# Nanobody substitutions at the surface of a DUF7000 family protein

The target was a DUF7000 family protein from an unclassified Coraliomargarita, and the sequence used may represent one domain of it. Its site comprised several strands, neighbouring loops and a helical position. All structures and outcomes were computed, and none was confirmed by experiment.

Target sequence: MSDIDQDIQELRARLKEGSIRNAYKGIVSYMARLRSALAEQHGPRQVSGMYQGYLDITHFAFFPEPLKERDLKLTVLFNFETFTFEVWLTARNREVGKRYWGLLRESGYNQHPLLEPAVGNVAIVKAILSDDFSLADEARLTEQLTQGLLVFEREIVASLSAVDAR

Starting nanobody sequence: QVQLQESGGGSVQAGGSLTLSCAASGYPFEYLTMGWFRQAPGKENEGVAAIGSGDDFTTYADSVKGRFTISRDNAKDTVYLRMNSLKPEDTAIYYCASNERYADPEDDFDYWGQGTQVTVSS

This is the structural model for those sequences.
Amino acid sequence: MSDIDQDIQELRARLKEGSIRNAYKGIVSYMARLRSALAEQHGPRQVSGMYQGYLDITHFAFFPEPLKERDLKLTVLFNFETFTFEVWLTARNREVGKRYWGLLRESGYNQHPLLEPAVGNVAIVKAILSDDFSLADEARLTEQLTQGLLVFEREIVASLSAVDAR
Amino acid sequence: QVQLQESGGGSVQAGGSLTLSCAASGYPFEYLTMGWFRQAPGKENEGVAAIGSGDDFTTYADSVKGRFTISRDNAKDTVYLRMNSLKPEDTAIYYCASNERYADPEDDFDYWGQGTQVTVSS
């Protein structure tokens, strides 16, 4: 049996239980509702469309004005490899990303590890918003994720503003 | 490093057809968003068509809608632009471009080919 045929058989066996399909649909649907909640609170131009992915990450972008004016954004995501809700500082392109990686390093930013953008990595900074979550109370989860997102934004913007003031 | 190589350019009479190809390497092709751009003499670079990695979405510039078709073959790591009913105003250098998997739709394309010339005679 080929390696891909073995993987197909394992997928078939796991999907027959039904709970995996329900869990995947539940998480993806929740990400869509989280996006909608941010769009309602901040305006529809402050969020991108959602990218569902292939059991790797499901994500959308959030564009707070201080970041947007710098060609930066927040990638809000669920990571299926680690089963975490995360936020990544990302940029319009690799050149912008590398520039702000350097500026954050110069600022002394140390709340999270800095990552140099490269092939296969678009993030400058990554933070975990939740690694122990429940969809039983979506309002509580959304409050937690939204507050974490705003704290992350404020930390980044404060560091960049300090560099600008020099 | 994502590398892109265009081919299939050339000269054709108005009303004719051409198909451009762009071979990609250096990153899993199925995760790349692919696009075609063109730059006519004295004009700004403009988007022509794009095709998504995950949802198979396609978009077209209004000027080529109904005449051009973008498609991809993930088995050959290649994107195509089939151009029908060509007009002299389609004369341009055509560029293949790409983004990585985690790029958003609003992101600039990071990777570009060297271009292939298309010339449409009256």

Residues were numbered sequentially along each chain, without an antibody numbering scheme. The starting binder engaged mainly through its CDR3 loop, whose acidic side chains paired with target Lys73, Arg92 and Arg94. Binder Arg101 paired with target Asp56, and binder Tyr27 in CDR1 rested on target Val119 and Gly120. Each variant was made from the running best, initially this starting design.

## CDR3 and the adjoining CDR2 edge

Checked in silico, lysine in place of Tyr102 with methionine in place of Asp107, both in CDR3, looked like a downgrade in predicted binding. Tyr102 had lain against target Ile57 and Trp88, while Asp107 had formed a salt bridge with target Lys73 and leaned on Arg92. The variant could not be placed reliably. A charge near a hydrophobic patch and the loss of an ion pair were both plausible causes.

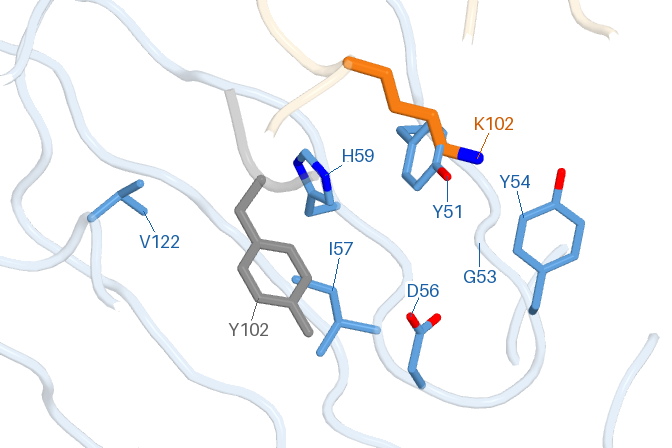
Lysine in place of binder Tyr102, overlaid on the earlier pose near target Asp56, Ile57 and His59, with the old side chain gray, the new one orange and target residues blue. Each close-up shows one of several predicted models, with close polar atoms joined by dashes; the discussion ignores those that don't recur across predictions.

For methionine in place of Gly54 in CDR2 with tyrosine in place of Glu106 in CDR3, the computed binding outlook was likely negative. Gly54 had only grazed target Tyr54, and Glu106 had brushed target Ser48, Phe63 and Arg92. No dependable pose emerged. Added bulk may have been hard to accommodate, but such light contacts explained little.

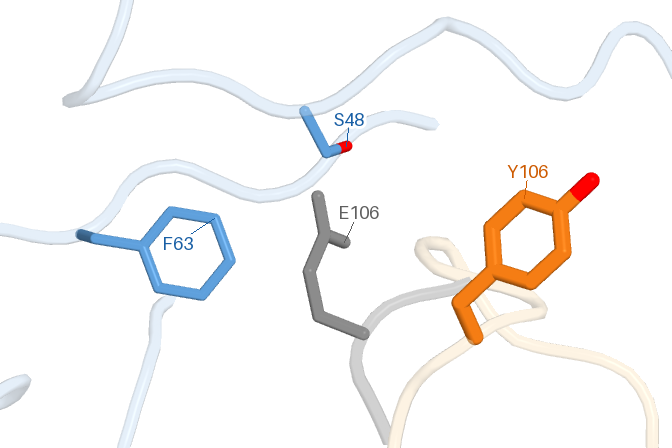
Tyrosine in place of binder Glu106, overlaid on the earlier pose beside target Ser48 and Phe63.

Judged against the running best, the variant with proline in place of Glu100 and glutamate in place of Asp107, both in CDR3, had a looser predicted hold. Glu100 had paired with target Arg94 and hydrogen-bonded to the backbone of Gly120, and Asp107 had paired with target Lys73. One substitution removed a charge and the other extended its reach. The pose became uncertain, and their effects could not be separated here.

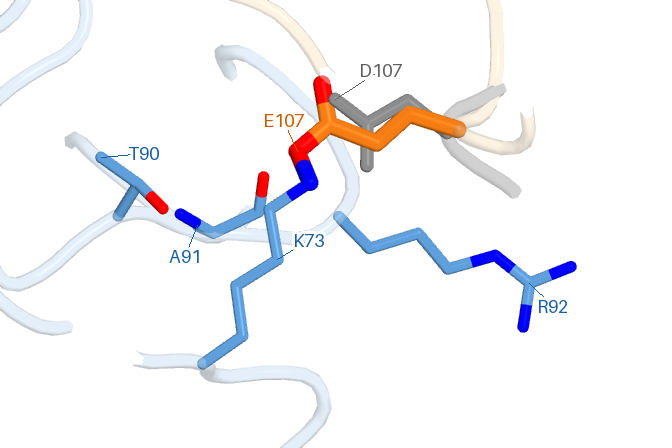
Glutamate in place of binder Asp107, with target Lys73, Ala91 and Arg92.

With arginine in place of Glu100 and serine in place of Asp108 in CDR3, modelled binding underperformed the running best. Asp108 had nestled against target Arg92 and Asn93, making a salt bridge and a backbone hydrogen bond with the former and a hydrogen bond with the latter. The model found no convincing arrangement for the variant. Removing acids and adding a base near target Arg92 and Arg94 probably spoiled the charge match.

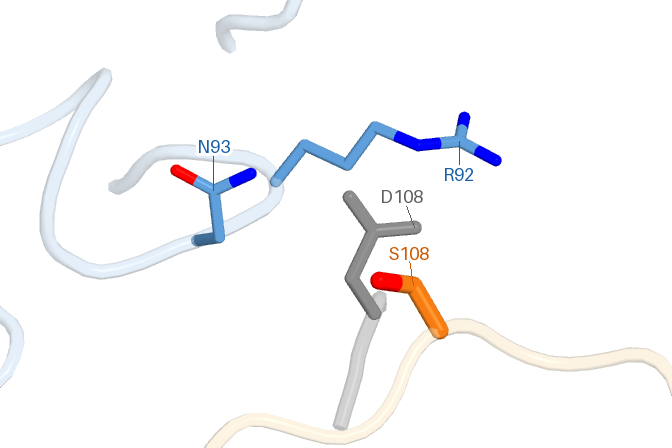
Serine in place of binder Asp108, overlaid on the earlier pose beside target Arg92 and Asn93.

For lysine in place of Gly54 in CDR2, the predicted verdict on binding was neutral. Where glycine had scarcely reached target Tyr54, lysine lay against it and gained a hydrogen bond involving the backbone. A long side chain evidently fitted here, although the added contact brought no clear benefit. The substitution was not retained.

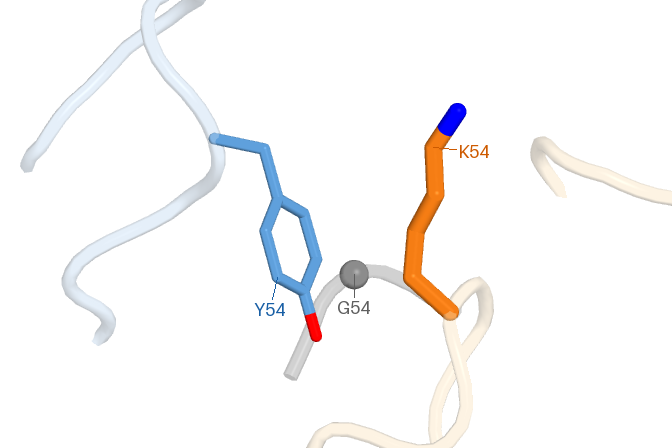
Lysine in place of binder Gly54 beside target Tyr54, with the old binder overlaid on the new pose.

## The strand face and its borders

Carrying histidine in place of Asp104 in CDR3, the binder was predicted to bind better than the running best. The aspartate had formed a salt bridge with target Lys73. Histidine instead settled against target Ser48, His59, Phe60, Ala61, Lys73 and Thr75, hydrogen-bonding to His59, Lys73 and the backbone of Ala61. Nearby, binder Glu100 reached target Val119, binder Tyr102 reached Val122, and binder Arg101 gained a backbone hydrogen bond with His59. A polar ring probably covered this strand surface more fully than a small carboxylate. His104 was carried forward.

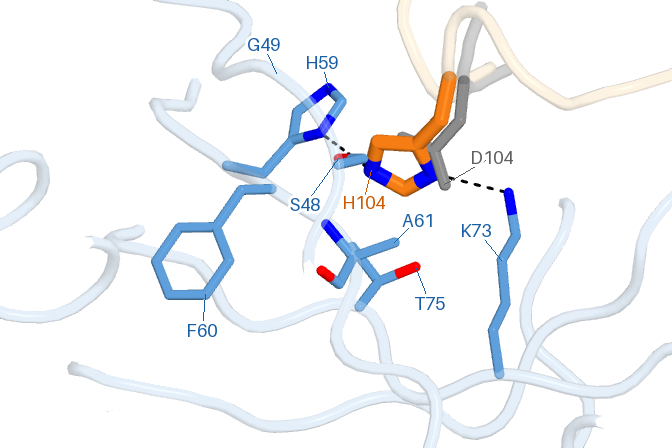
Histidine in place of binder Asp104, among target Ser48, His59, Phe60, Ala61, Lys73 and Thr75.

Leucine in place of Tyr111, at the end of CDR3, looked like a binding downgrade when checked in silico. The tyrosine had hydrogen-bonded to target Arg94 and rested on Val119, whereas leucine kept no persistent contact. Its shorter, wholly nonpolar side chain apparently could not bridge the two residues.

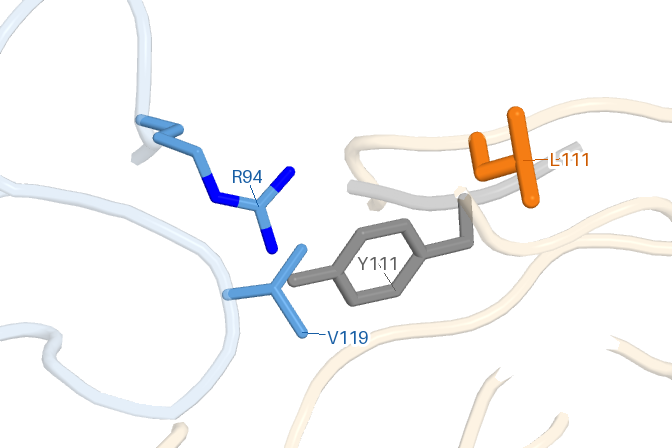
Leucine in place of binder Tyr111, near target Arg94 and Val119.

For arginine in place of Gly54 in CDR2 with leucine in place of Asn99 in CDR3, the computed binding outlook was likely positive. Arginine lay against target Tyr54, while position 99 made no lasting target contact before or after. Binder Glu100 gained contact with target Val122, and binder Tyr102 left Val122 but hydrogen-bonded to Asp56. The contacts of binder Arg101 with target His59 and of binder His104 with Ser48 were lost. Arginine suits aromatic surfaces, and leucine may have shaped the loop, but neither could be credited alone. Both joined His104 in the running best.

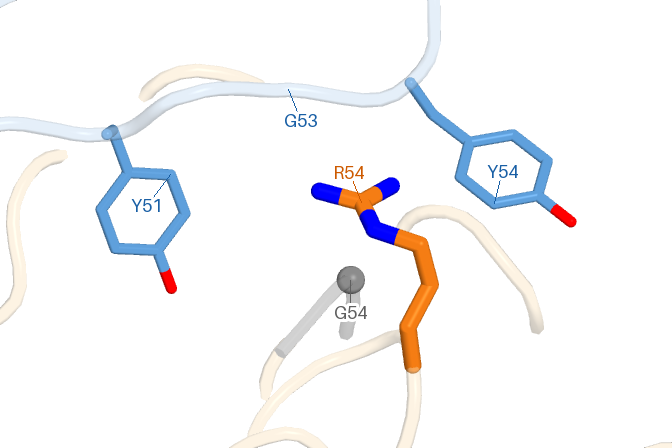
Arginine in place of binder Gly54 near target Tyr51, Gly53 and Tyr54, with the old binder overlaid on the new pose.

Relative to this running best, alanine in place of Tyr111 in CDR3 gave a looser modelled hold. The ring's packing on target Arg94 and Val119 disappeared, along with its hydrogen bond to Arg94. Binder Asp110 gained a salt bridge to Arg94 but left Asn93, and binder Tyr102 lost its bond to target Asp56. The new ion pair apparently did not compensate for the missing ring.

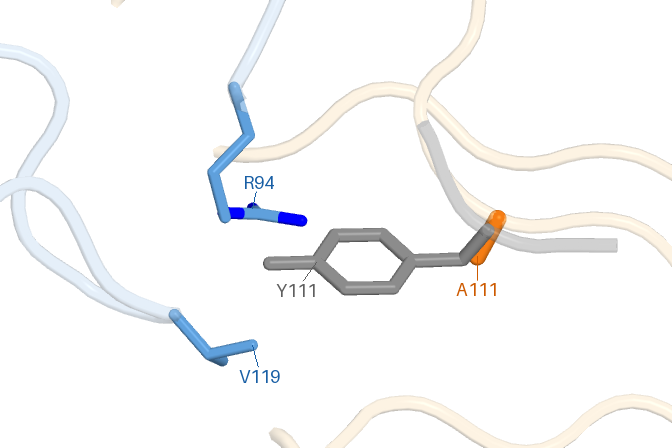
Alanine in place of binder Tyr111, near target Arg94 and Val119.

With leucine in place of Arg54 in CDR2 and aspartate in place of Glu100 in CDR3, predicted binding fell far short of the running best. Leucine still rested on target Tyr54. Aspartate only skimmed target Val122, giving up glutamate's packing on Val119 and Val122 and its bonds to Arg94 and Gly120. Binder Tyr102 again lost its bond to target Asp56, though it regained Val122. The contacts pointed toward the shortened acid, but the pairing left that an inference.

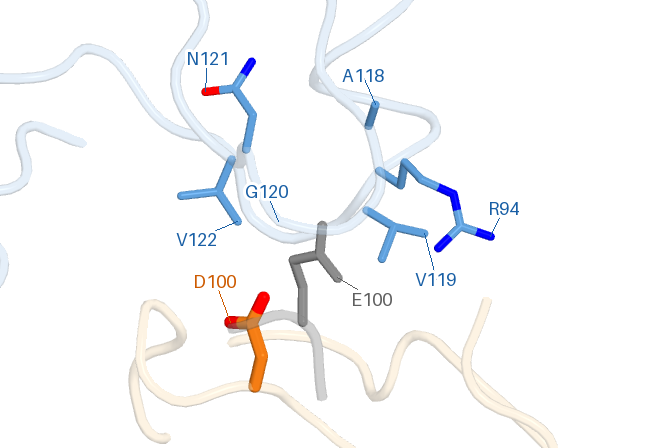
Aspartate in place of binder Glu100, near target Arg94, Val119, Gly120 and Val122.

## CDR3 along the charged residues and the valine loop

For lysine in place of Phe57 in CDR2 with lysine in place of Arg101 in CDR3, the computed verdict on binding was unfavorable. Binder Phe57 had lightly touched target Tyr51, and its replacement had no stable partner. Lys101 preserved the salt bridge to target Asp56. Binder Arg54 gained a backbone hydrogen bond with target Tyr54, while binder Asp110 slipped off Asn93. These small shifts did not clearly explain the decline.

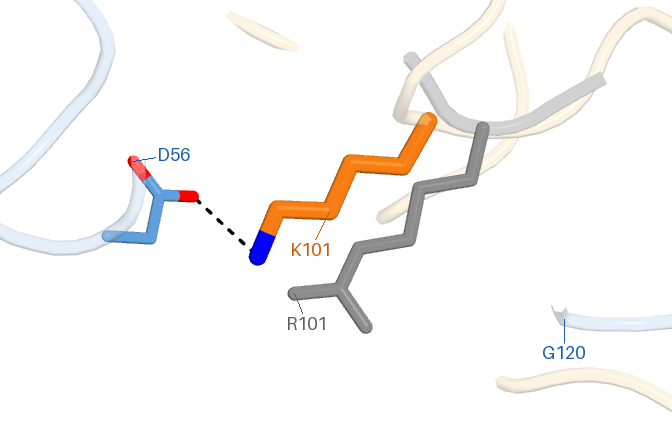
Lysine in place of binder Arg101, with target Asp56 and Gly120.

Carrying histidine in place of Arg101 and glycine in place of Glu106, both in CDR3, the binder was predicted to bind far worse than the running best. Arg101 had paired with target Asp56, and Glu106 had lain on Phe63. No trustworthy pose remained. Histidine is shorter than arginine and usually uncharged, while glycine adds flexibility, so either could have unsettled the loop.

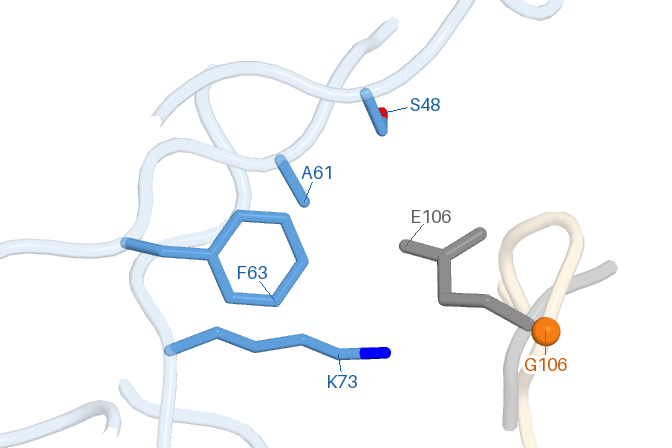
Glycine in place of binder Glu106, near target Ser48, Ala61, Phe63 and Lys73.

Checked in silico, glutamate in place of Asp107 in CDR3, this time alone, looked like a large binding downgrade. The aspartate had paired with target Lys73 and leaned on Arg92, but the variant could not be positioned with confidence. Since the charge was unchanged, the extra methylene probably disturbed a closely fitted geometry. This substitution might also have accounted for the earlier decline when it accompanied Pro100.

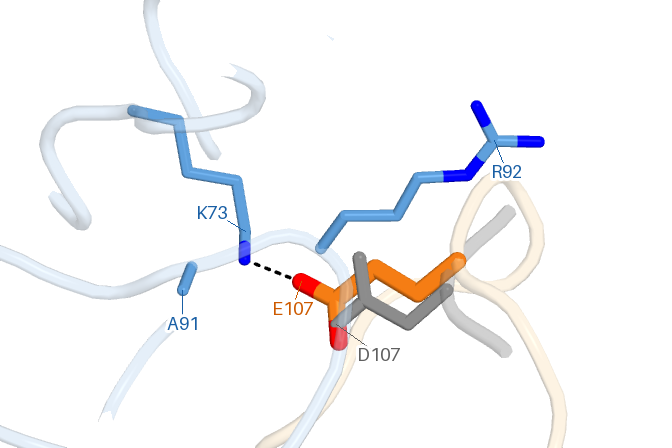
Glutamate in place of binder Asp107, beside target Lys73, Ala91 and Arg92.

For leucine in place of Tyr111 in CDR3, now on the background containing Arg54 and Leu99, the predicted binding outlook was likely negative. Leucine only brushed target Arg94, without the tyrosine's hydrogen bond or its contact with Val119. Binder Val2 in the framework moved against target Val119, and binder Tyr102 reached His59, but these gains seemed insufficient.

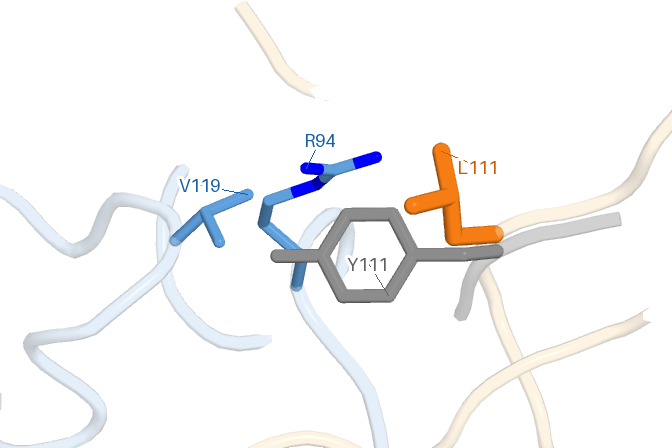
Leucine in place of binder Tyr111, beside target Arg94 and Val119.

Judged against the running best, the variant with histidine in place of Glu100 and phenylalanine in place of Tyr102, both in CDR3, had a far looser computed hold. Glu100 had engaged target Arg94, Val119, Gly120 and Val122. Tyr102 had rested on target Ile57 and Trp88 and hydrogen-bonded to Asp56. The variant's placement was unresolved. A bulky ring at 100 or the missing hydroxyl at 102 could have been responsible.

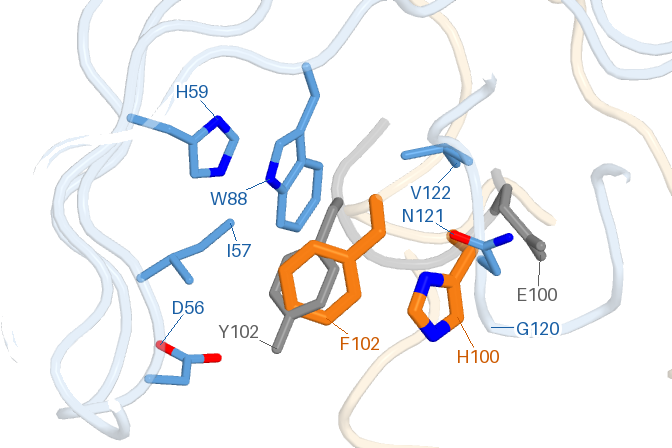
Phenylalanine in place of binder Tyr102 and histidine in place of binder Glu100, overlaid on the earlier pose near target Asp56, Ile57, Trp88 and Val122.

With isoleucine in place of Tyr111 in CDR3, modelled binding greatly underperformed the running best. Isoleucine still packed against target Arg94 but lost the hydrogen bond and the reach to Val119. As with leucine and alanine, an aliphatic side chain seemed a poor replacement for the phenol ring. The contacts did not show why this decline was larger.

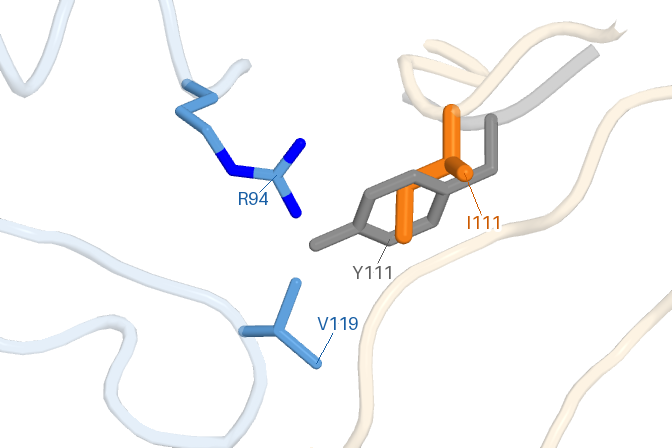
Isoleucine in place of binder Tyr111, near target Arg94 and Val119.

For proline in place of Glu100 in CDR3, this time alone, the predicted verdict on binding was favorable. Proline kept the packing on target Val119 and Val122 while giving up the salt bridge to Arg94 and the hydrogen bond to Gly120. Binder Arg101 gained a backbone-to-backbone hydrogen bond with Val119, which binder Val2 also touched. Binder Tyr102 now rested on target Asp56 without hydrogen-bonding to it, and binder His104 lost its bond to Lys73. The rigid, nonpolar ring probably suited the valines and steadied the loop. Pro100 was retained.

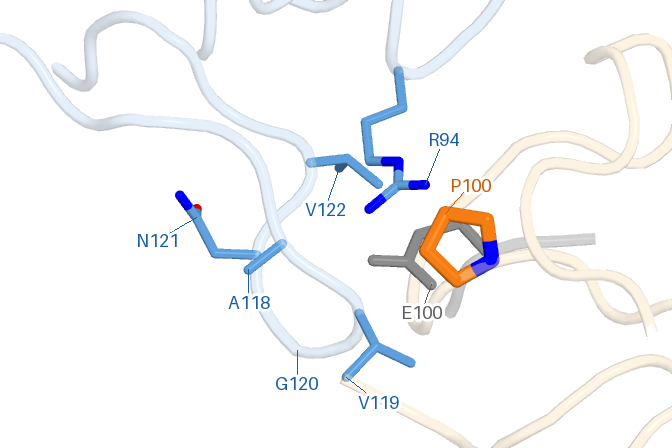
Proline in place of binder Glu100, near target Arg94, Val119, Gly120 and Val122.

## The assembled interface

The overall best design carried Arg54, Leu99, Pro100 and His104. It was predicted to bind far better than the starting design, with moderate confidence in the modelled interface.

Final nanobody sequence: QVQLQESGGGSVQAGGSLTLSCAASGYPFEYLTMGWFRQAPGKENEGVAAIGSRDDFTTYADSVKGRFTISRDNAKDTVYLRMNSLKPEDTAIYYCASLPRYAHPEDDFDYWGQGTQVTVSS

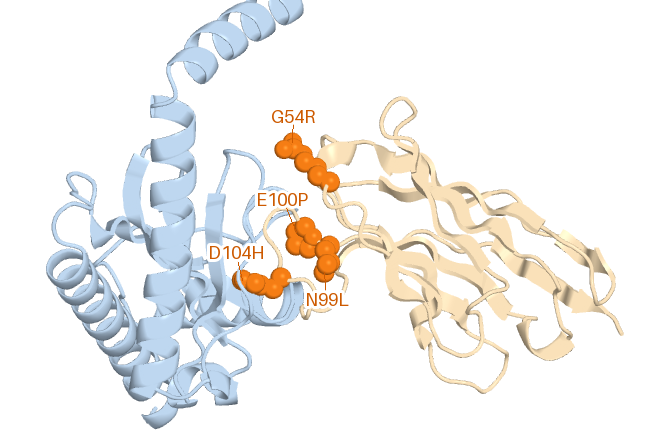
The final complex, with the target pale blue, the binder pale orange and the side chains that differ from the start as orange spheres.

The predictions favored a CDR3 that combined ring packing with precisely placed acids. Histidine at binder position 104 suited the target strands around His59, Ala61 and Thr75, and proline at 100 suited target Val119 and Val122. Tyrosine was preferred at 111, spanning target Arg94 and Val119, and the short aspartate at 107, facing target Lys73.

Binder Asp108 and Asp110 lay along target Arg92, Asn93 and Arg94, and binder Tyr102 covered Ile57 and Trp88. These positions and Arg101 appeared worth preserving, although none was changed alone. Binder Arg54, beside target Tyr54, was supported only together with Leu99.

The predictions argued against aliphatic residues at 111, a longer acid at 107 and, less certainly, arginine, aspartate or histidine at 100. They did not favor keeping every salt bridge, since those at 100 and 104 were better exchanged for rings that packed against the target.